The site posed a problem of mixed chemistry on a narrow surface. The target, a bZIP transcription factor from a Ruminococcus species, offered a helical stretch where leucines and isoleucines lay among arginines, lysines, glutamates and polar residues. A partner had to cover the greasy side chains without leaving their charged neighbors buried and unpaired.

Target sequence: MYDAQSGNVYCDWCHALLGNINGEGNYFALIRTKYCPECRRFARSDSNRAAQRAYRKRKRLEKQQLIIKSELLQEENRLLRERIKELRRNEL

The starting point was a helical minibinder of 89 residues.

Starting sequence: SEEEEIMEEYKRHMLANIKLYMQLAKIIIAMAEGKNPEVKARAKEILEELERLFDEAEEATSIEAVLKAGDEKEEDAKQVKQLLKEAAQ

Predicted complex (target, then binder):
């Protein structure tokens, strides 16, 4: 996948950085590259679809874990904030 | 003092929370890539704001400064949550 803003080219499946069009190397070979070497091997087999499904599932679960963790910390922070306000009120 | 101990705990948890919202902002940028340039741009702006806020919160030493950083974190968190919904559309 080519990003015109950065000039970066990424693997379509694993999103690994493959190179930059302004860097050293063959520009035409880079912009035509679809997969990193590892994913290119998978692209020649029926298992590629299973690998991509597993990758997407893993990323979705990571996102869900981050959301849950952030909400738990936010609630804990709210309780600590209330505690601070109580202590300041009592110290008049 | 008890106030200082609770402030330090709040600050530690706030810094951890800011880091998680930075990670979510990076995920939103990836979700919006090639699909929604406005959501991507807004997520990058929020990521930059969260980076500034982390430094501000880490350097805060008065209870007033810590509470101010906490209010700013809550506002940034609302924007991250809204952008996450928009990126999923």
């Amino acid at each position: 996948m080519y990003d015109a803003q950065s000039g970066n080219v990424y693997c379509d499946w694993c999103h690994a950085l493959l190179g930059n069009i302004n860097g050293e190397g063959n520009y035409f070979a880079l912009i035509r590259t679809k997969y990193c070497p590892e994913c290119r091997r998978f692209a020649r087999s029926d298992s590629n679809r299973a690998a991509q499904r597993a990758y997407r599932k893993r990323k979705r679960l990571e996102k869900q874990q981050l959301i849950i963790k952030s909400e738990l910390l936010q609630e804990e922070n709210r309780l600590l904030r209330e505690r601070i306000k109580e202590l300041r009120r009592n110290e008049l | 003092s008890e106030e200082e101990e609770i402030m330090e705990e709040y600050k530690r948890h706030m810094l951890a929370n800011i880091k998680l919202y930075m990670q979510l902002a990076k995920i939103i940028i990836a979700m919006a890539e090639g699909k929604n340039p406005e959501v991507k741009a807004r997520a990058k702006e929020i990521l930059e704001e969260l980076e500034r806020l982390f430094d501000e919160a880490e350097e805060a030493t008065s209870i007033e400064a810590v509470l101010k950083a906490g209010d700013e974190k809550e506002e940034d968190a609302k924007q991250v949550k809204q952008l996450l919904k928009e990126a999923a559309q």

All structures and outcomes here were computed, and none was tested by experiment.

## Mutant 1: position 20

With p.Leu20Ile, the binder was expected to bind more tightly. The starting design had no reliable placement on the target, whereas Ile20, in the binder's first helix, settled against target Leu66, Lys69, Ser70 and Leu73. Isoleucine branches nearer the backbone than leucine and may have fitted this largely nonpolar patch better. This mutant became the current lead.

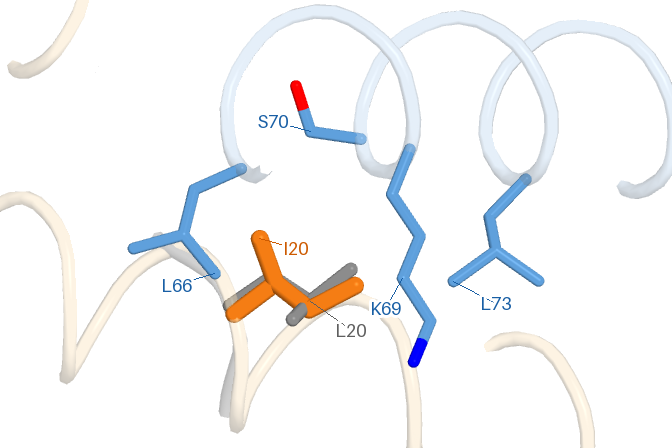
The p.Leu20Ile site with target Leu66, Lys69, Ser70 and Leu73, showing the old side chain in gray, the new in orange and target residues in blue. Each close-up shows one of several predicted models, with close polar atoms joined by dashes; the text counts only contacts that most of the models share.

## Mutant 2: position 9

The p.Glu9Ala variant was predicted to bind on par with the current lead. Glu9, in the first helix, had rested on target Leu80, which alanine only grazed. That contact apparently mattered little, and the replacement was not kept.

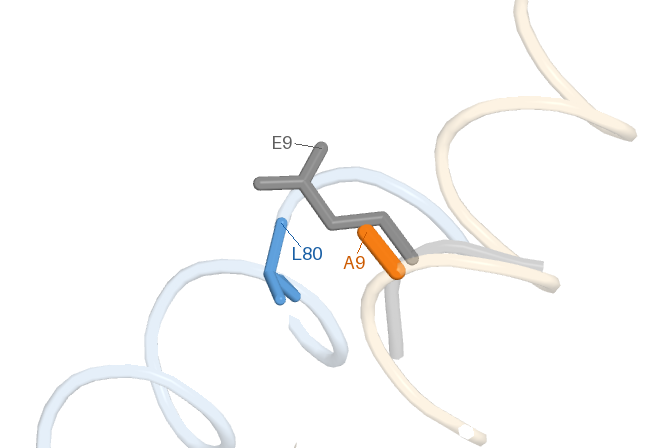
The p.Glu9Ala site with target Leu80.

## Mutant 3: positions 10, 16, 67 and 70

The binder received p.Tyr10Gln, p.Ala16Trp, p.Leu67Glu and p.Gly70Gln, and predicted binding was impaired. No dependable pose remained. Tyr10 had covered target Asn77, Leu80, Arg81 and Ile84 and hydrogen-bonded to Arg81, against which the binder's third-helix Leu67 also lay. Ala16 and Gly70 had just brushed target Leu73 and Arg81, respectively. Lost nonpolar surface or added bulk could each have been responsible.

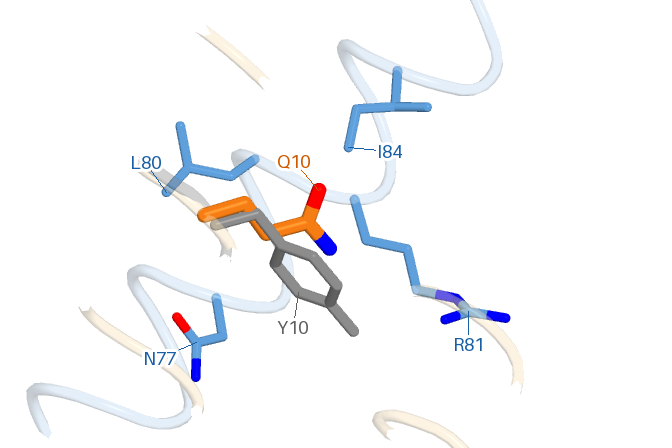
The p.Tyr10Gln site, overlaid on the earlier pose, with target Asn77, Leu80, Arg81 and Ile84.

## Mutant 4: positions 20, 24, 64 and 71

Relative to the current lead, p.Ile20Val, p.Leu24Tyr, p.Glu64Asp and p.Asp71Glu seemed to disfavor the modelled complex strongly. The binder could no longer be placed with confidence. Ile20 and Leu24 had shared target Leu66, while Glu64 and Asp71 had formed salt bridges with target Arg88 and Arg81. Both charges survived, but all four side chains changed size, so the fault could not be localized.

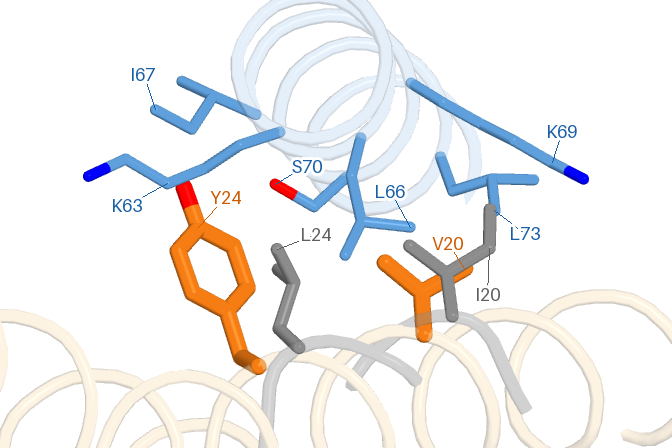
The p.Ile20Val and p.Leu24Tyr sites with target Lys63, Leu66, Ile67, Lys69, Ser70 and Leu73.

## Mutant 5: position 10

With p.Tyr10Leu, the binder was expected to bind far less tightly. This replacement alone left the pose uncertain. Leucine remained hydrophobic, but it lacked the hydroxyl and the broad ring with which tyrosine had spanned target Asn77, Leu80, Arg81 and Ile84. Nonpolar character alone was apparently insufficient here.

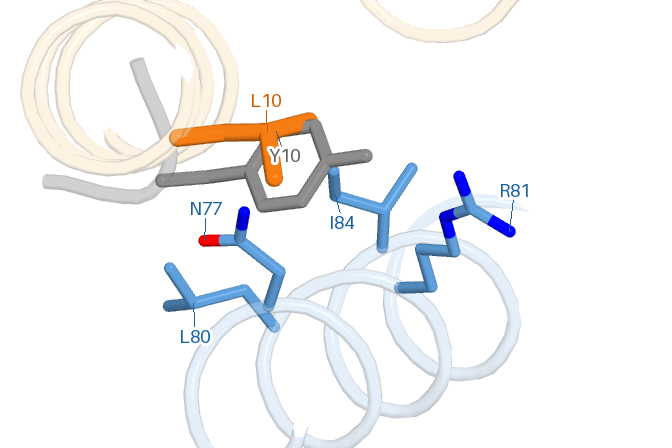
The p.Tyr10Leu site with target Asn77, Leu80, Arg81 and Ile84.

## Mutant 6: positions 2, 14, 31 and 67

The variant carrying p.Glu2Arg, p.Met14Glu, p.Met31Leu and p.Leu67Met was predicted to bind much more weakly than the current lead. It found no credible pose. Glu2 had lain on target Leu87 and Leu67 on target Arg81, while the two methionines had scarcely reached the target. Arginine at position 2 may have been repelled by nearby target Arg83, though its effect was not isolated.

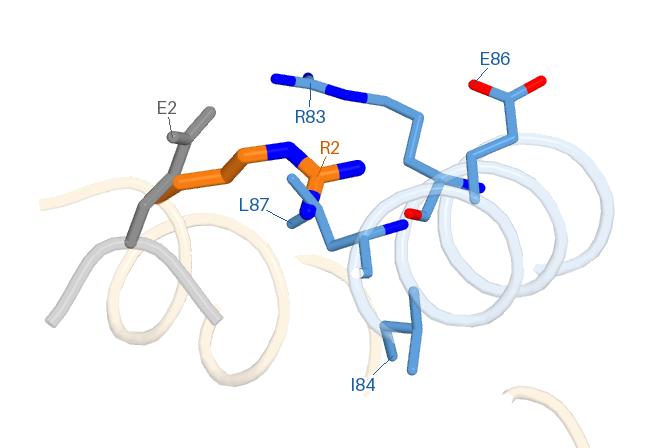
The p.Glu2Arg site, overlaid on the earlier pose, with target Arg83, Ile84, Glu86 and Leu87.

## Mutant 7: positions 10, 16, 20 and 64

The binder was changed by p.Tyr10Trp, p.Ala16Val, p.Ile20Asp and p.Glu64Lys, and a severe loss of predicted binding followed. The placement was again unreliable. Aspartate put a charge where Ile20 had met two target leucines, lysine reversed the charge that had paired with target Arg88, and tryptophan removed the Tyr10 hydroxyl. Any of these could have hurt.

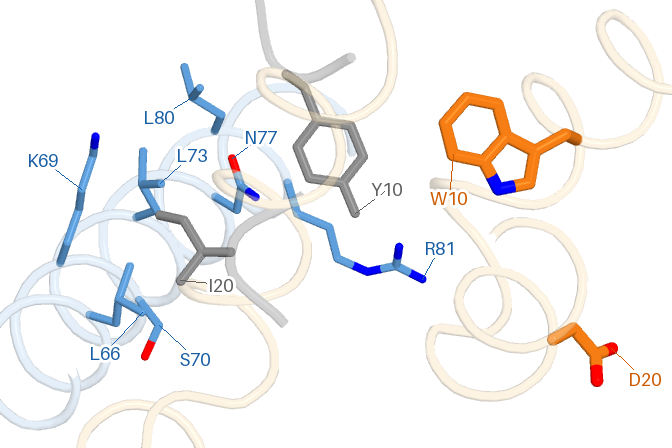
The p.Tyr10Trp and p.Ile20Asp sites, overlaid on the earlier pose, with target Leu66, Leu73, Asn77, Leu80 and Arg81.

## Mutant 8: position 17

Relative to the current lead, p.Asn17Val seemed to leave predicted complex formation about the same. Valine kept the first helix's contact with target Leu73 and added one with Gln74, but binder Glu74 and Lys81 lost their hydrogen bonds to that glutamine. Gain and loss may have cancelled, and Asn17 stayed.

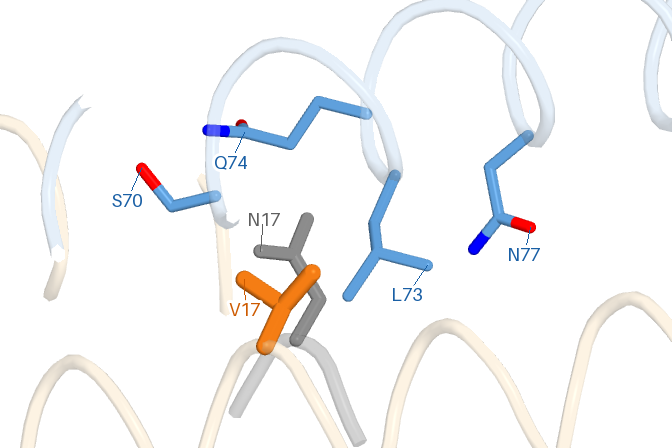
The p.Asn17Val site with target Ser70, Leu73, Gln74 and Asn77.

## Mutant 9: position 2

With p.Glu2Trp, the binder was expected to bind much less tightly. Glu2, near the start of the first helix, had touched target Leu87, but the mutant had no trustworthy pose. Like the earlier arginine, tryptophan removed a negative charge near target Arg83, which suggested that the acid mattered more than extra bulk beside the leucine.

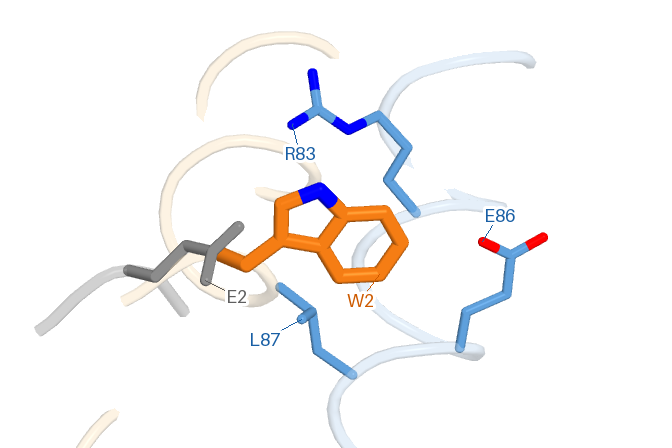
The p.Glu2Trp site, overlaid on the earlier pose, with target Arg83, Glu86 and Leu87.

## Mutant 10: position 84

The p.Leu84Tyr variant was predicted to bind more weakly than the current lead. Leu84, late in the third helix, had nestled against target Lys63 and Ile67. With tyrosine the pose became uncertain, perhaps because a longer, rigid side chain with a polar tip fitted that space poorly.

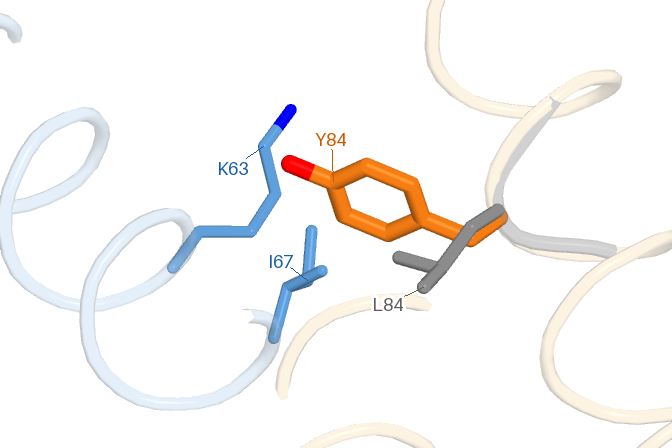
The p.Leu84Tyr site, overlaid on the earlier pose, with target Lys63 and Ile67.

## Mutant 11: positions 3, 7, 23 and 71

The binder received p.Glu3Gln, p.Met7Phe, p.Gln23Lys and p.Asp71Leu, and predicted binding declined. Gln3 escaped the repulsion from target Glu91 but gave up the salt bridge to Arg88. Leu71 lost the bridge to target Arg81, and the hydrogen bonds from binder Tyr10 and Leu67 to that arginine also vanished. Positions 7 and 23 kept much the same contacts, so lost pairing with the arginines was a plausible cause.

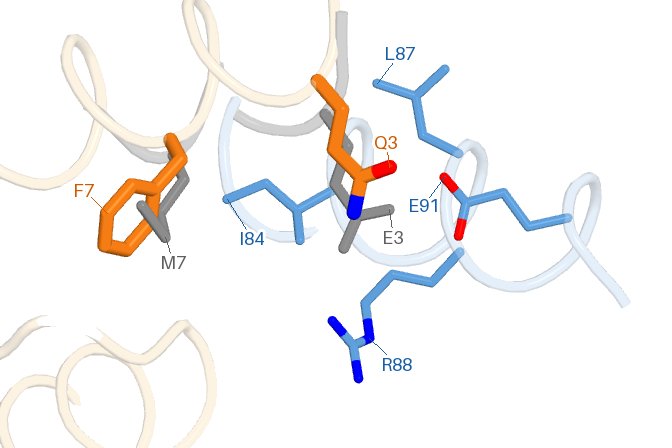
The p.Glu3Gln and p.Met7Phe sites, with the old binder overlaid on the new pose, beside target Ile84, Leu87, Arg88 and Glu91.

## Mutant 12: position 67

Relative to the current lead, p.Leu67Phe seemed to favor the modelled complex strongly. Leucine had met only target Arg81, whereas phenylalanine also reached Ile84. Its flat ring plausibly suited both the arginine's long side chain and the nonpolar isoleucine.

The first helix adjusted too. Binder His13 and the Tyr10 backbone gained hydrogen bonds to target Asn77, and Glu3 reached Ile84. Tyr10 lost its Arg81 hydrogen bond and Ile84 contact, and His13 left Leu80. This mutant became the current lead, with Ile20 retained.

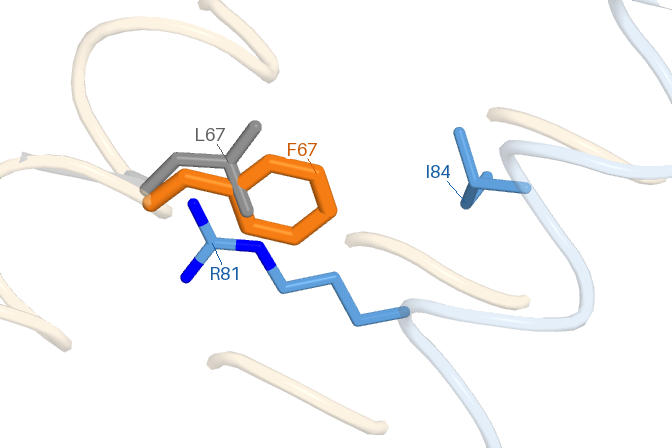
The p.Leu67Phe site, with the old binder overlaid on the new pose, beside target Arg81 and Ile84.

## Mutant 13: positions 17, 27, 67 and 81

With p.Asn17Glu, p.Ile27Ser, p.Phe67Trp and p.Lys81Ser, the binder was expected to bind far less tightly. Trp67 still covered target Arg81 and Ile84. However, Glu17 lost the hydrogen bond to the target Ser70 backbone and the contact with Leu73, Ser27 hardly reached target Lys63, and Ser81 gave up a salt bridge to target Glu71. Binder Gln23 also left Leu66. These neighboring losses may have loosened that end of the interface.

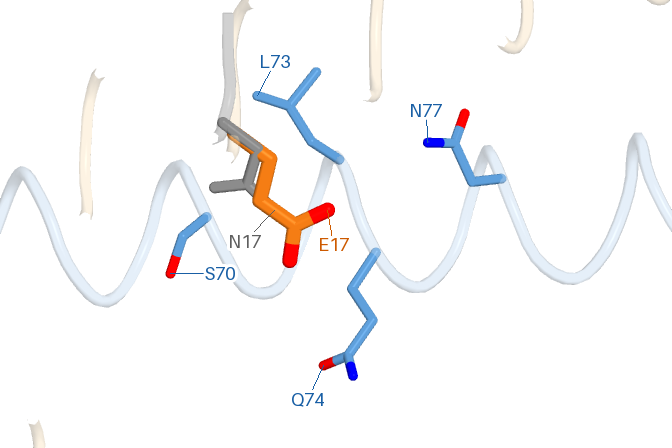
The p.Asn17Glu site, with the old binder overlaid on the new pose, beside target Ser70, Leu73, Gln74 and Asn77.

## Mutant 14: positions 3, 10, 23 and 33

The variant carrying p.Glu3Pro, p.Tyr10Gln, p.Gln23Asp and p.Glu33Arg was predicted to bind more weakly than the current lead. It docked differently, with Gln10 beside target Leu66 and Ser70 and Asp23 skimming Ile84 and Arg88. Neither Pro3 nor the loop residue Arg33 held a contact. Losing the Tyr10 ring and the Glu3 salt bridge may have released the original alignment.

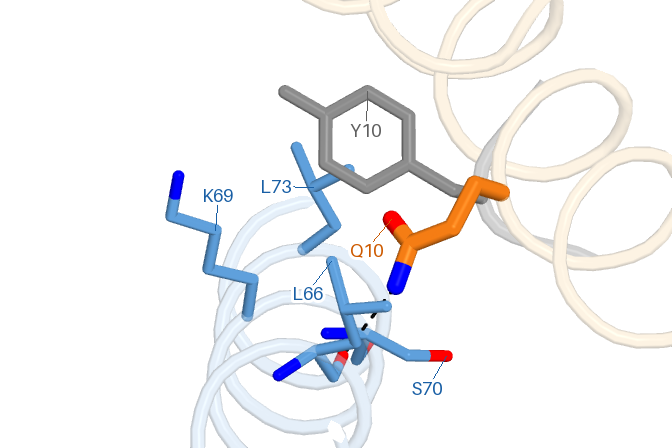
The p.Tyr10Gln site, with the old binder overlaid on the new pose, beside target Leu66, Lys69, Ser70 and Leu73.

## Mutant 15: position 9

The binder was changed by p.Glu9Ala, now alongside Phe67, with no net effect on predicted binding. Alanine again weakened the contact with target Leu80 and only brushed Asn77. Position 9 thus seemed tolerant in both backgrounds, and Glu9 stayed.

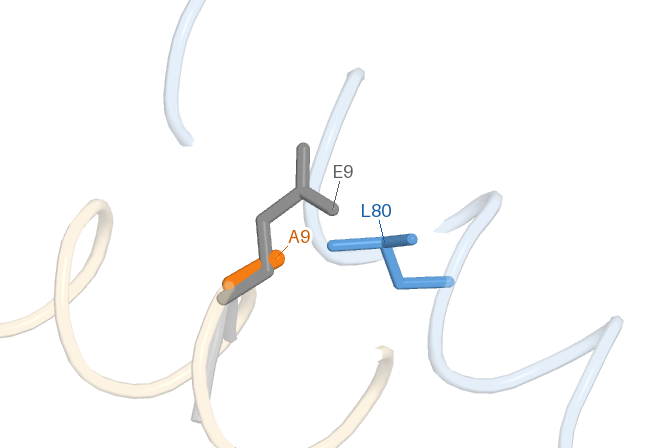
The p.Glu9Ala site with target Leu80.

## Mutant 16: position 85

Relative to the current lead, p.Lys85Arg seemed to leave the modelled complex about as favorable. Neither side chain, near the end of the third helix, made lasting contact with the target, and the charge was conserved. The replacement was not kept.

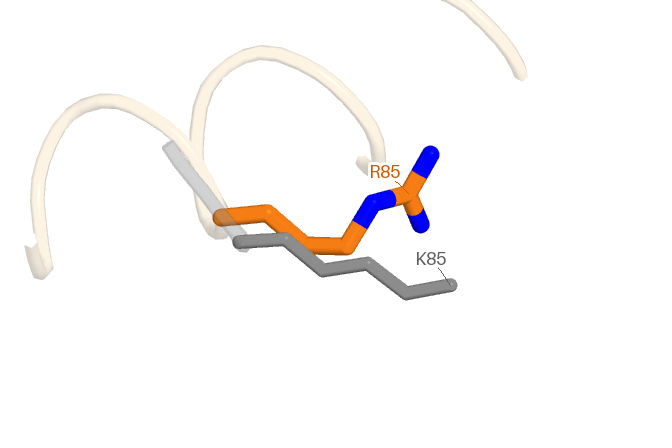
The p.Lys85Arg site, with no target residue near enough to be drawn.

## Mutant 17: positions 14, 63, 67 and 74

With p.Met14Gln, p.Ile63Leu, p.Phe67Ile and p.Glu74Tyr, the binder was expected to bind less tightly. Ile67 retained target Arg81 but no longer reached Ile84, and Tyr74 lost the hydrogen bond to target Gln74. Positions 14 and 63 kept their contacts. Elsewhere, binder Asp71 lost its salt bridge and Asn17 left Leu73, despite new contacts from Tyr10 to Arg81 and Asn17 to Ser70. The result fitted a preference for a ring at position 67 without proving it.

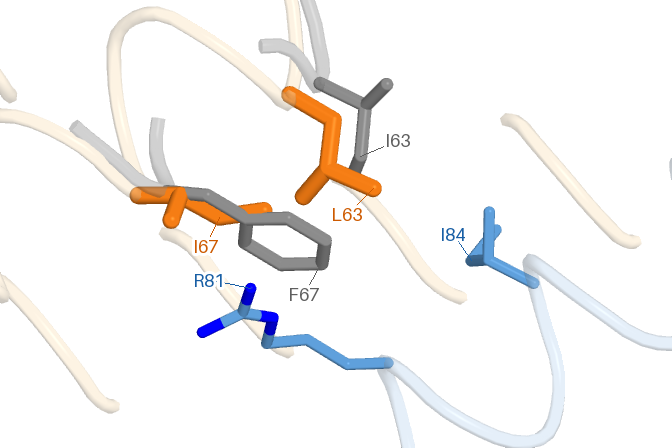
The p.Phe67Ile and p.Ile63Leu sites, with the old binder overlaid on the new pose, beside target Arg81 and Ile84.

## Mutant 18: positions 3, 4, 13 and 29

The variant carrying p.Glu3Leu, p.Glu4Arg, p.His13Ser and p.Ile29Met was predicted to bind more strongly than the current lead. Leu3 surrendered the salt bridge to target Arg88 but escaped Glu91 and lay across Ile84, Leu87 and Arg88, packing that glutamine and proline had not supplied. Ser13 left target Leu73, kept the hydrogen bond to Asn77 and added one to Glu76. Positions 4 and 29 made no lasting contact.

Binder Ile6 shifted from target Leu80 to Leu87, and Tyr10 traded its hydrogen bond to Asn77 for one to Arg81, although Glu9 drew near the like-charged Glu76. No single replacement could be credited, and all four entered the current lead.

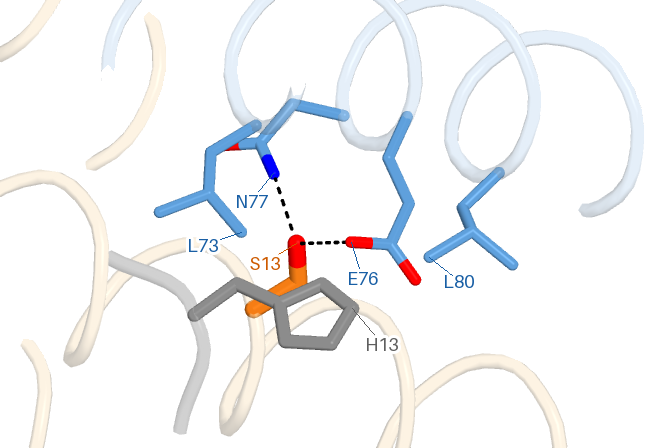
The p.His13Ser site with target Leu73, Glu76, Asn77 and Leu80.

## Mutant 19: position 77

The binder was changed by p.Ala77Gly, and predicted binding held about level. The third helix lost a faint contact with target Gln74, and hydrogen bonds from binder Asn17 to the Ser70 backbone and from Tyr21 to Gln74 disappeared. The contacts did not explain why this cost so little. Ala77 stayed.

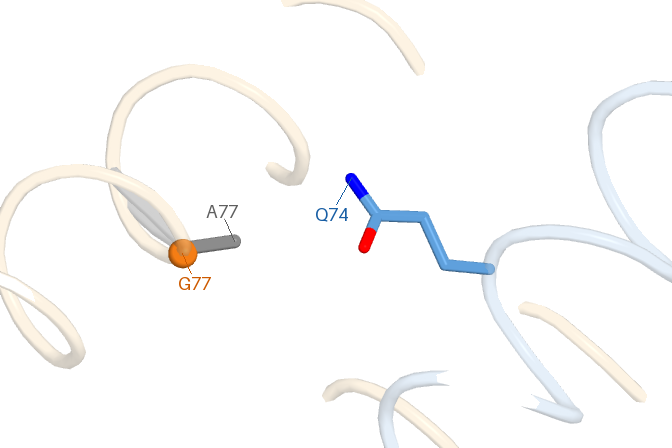
The p.Ala77Gly site with target Gln74.

## The resulting design

Mutant 18 was the best overall, carrying p.Glu3Leu, p.Glu4Arg, p.His13Ser, p.Leu20Ile, p.Ile29Met and p.Leu67Phe. It had a confidently modelled interface and was predicted to bind far better than the starting design.

Final sequence: SELREIMEEYKRSMLANIKIYMQLAKIIMAMAEGKNPEVKARAKEILEELERLFDEAEEATSIEAVFKAGDEKEEDAKQVKQLLKEAAQ

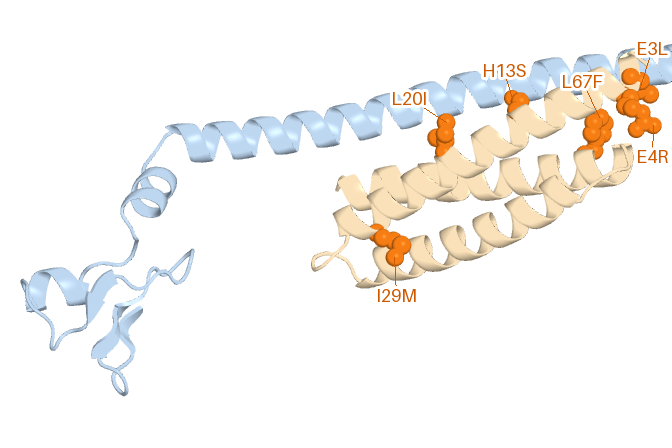
The whole final complex, with the target in pale blue, the binder in pale orange and side chains differing from the start as orange spheres.

## What the target wanted

The predictions favored two binder helices laid along the target helix, with closely fitted side chains over its nonpolar patches. Single replacements gave the clearest support for isoleucine at binder position 20 over target Leu66, tyrosine at 10 across Asn77 to Ile84, phenylalanine at 67 against Arg81 and Ile84, and leucine at 84 beside Ile67. Binder Leu3, Ile6, Leu24, Ile27 and Ile63 extended the packing, though none was tested alone.

Around this core, the models favored acids facing the target's arginines: binder Glu2 with Arg83, Glu64 with Arg88 and Asp71 with Arg81. Small polar residues at binder positions 13 and 17 supplied hydrogen bonds, although valine was tolerated at 17. Positions 9, 77 and 85 also accepted the changes tried.

The predictions argued against replacing Tyr10 or Glu2 and against tyrosine at position 84. Less directly, they discouraged charges at positions 20 and 67 and the loss of the third helix's salt bridges.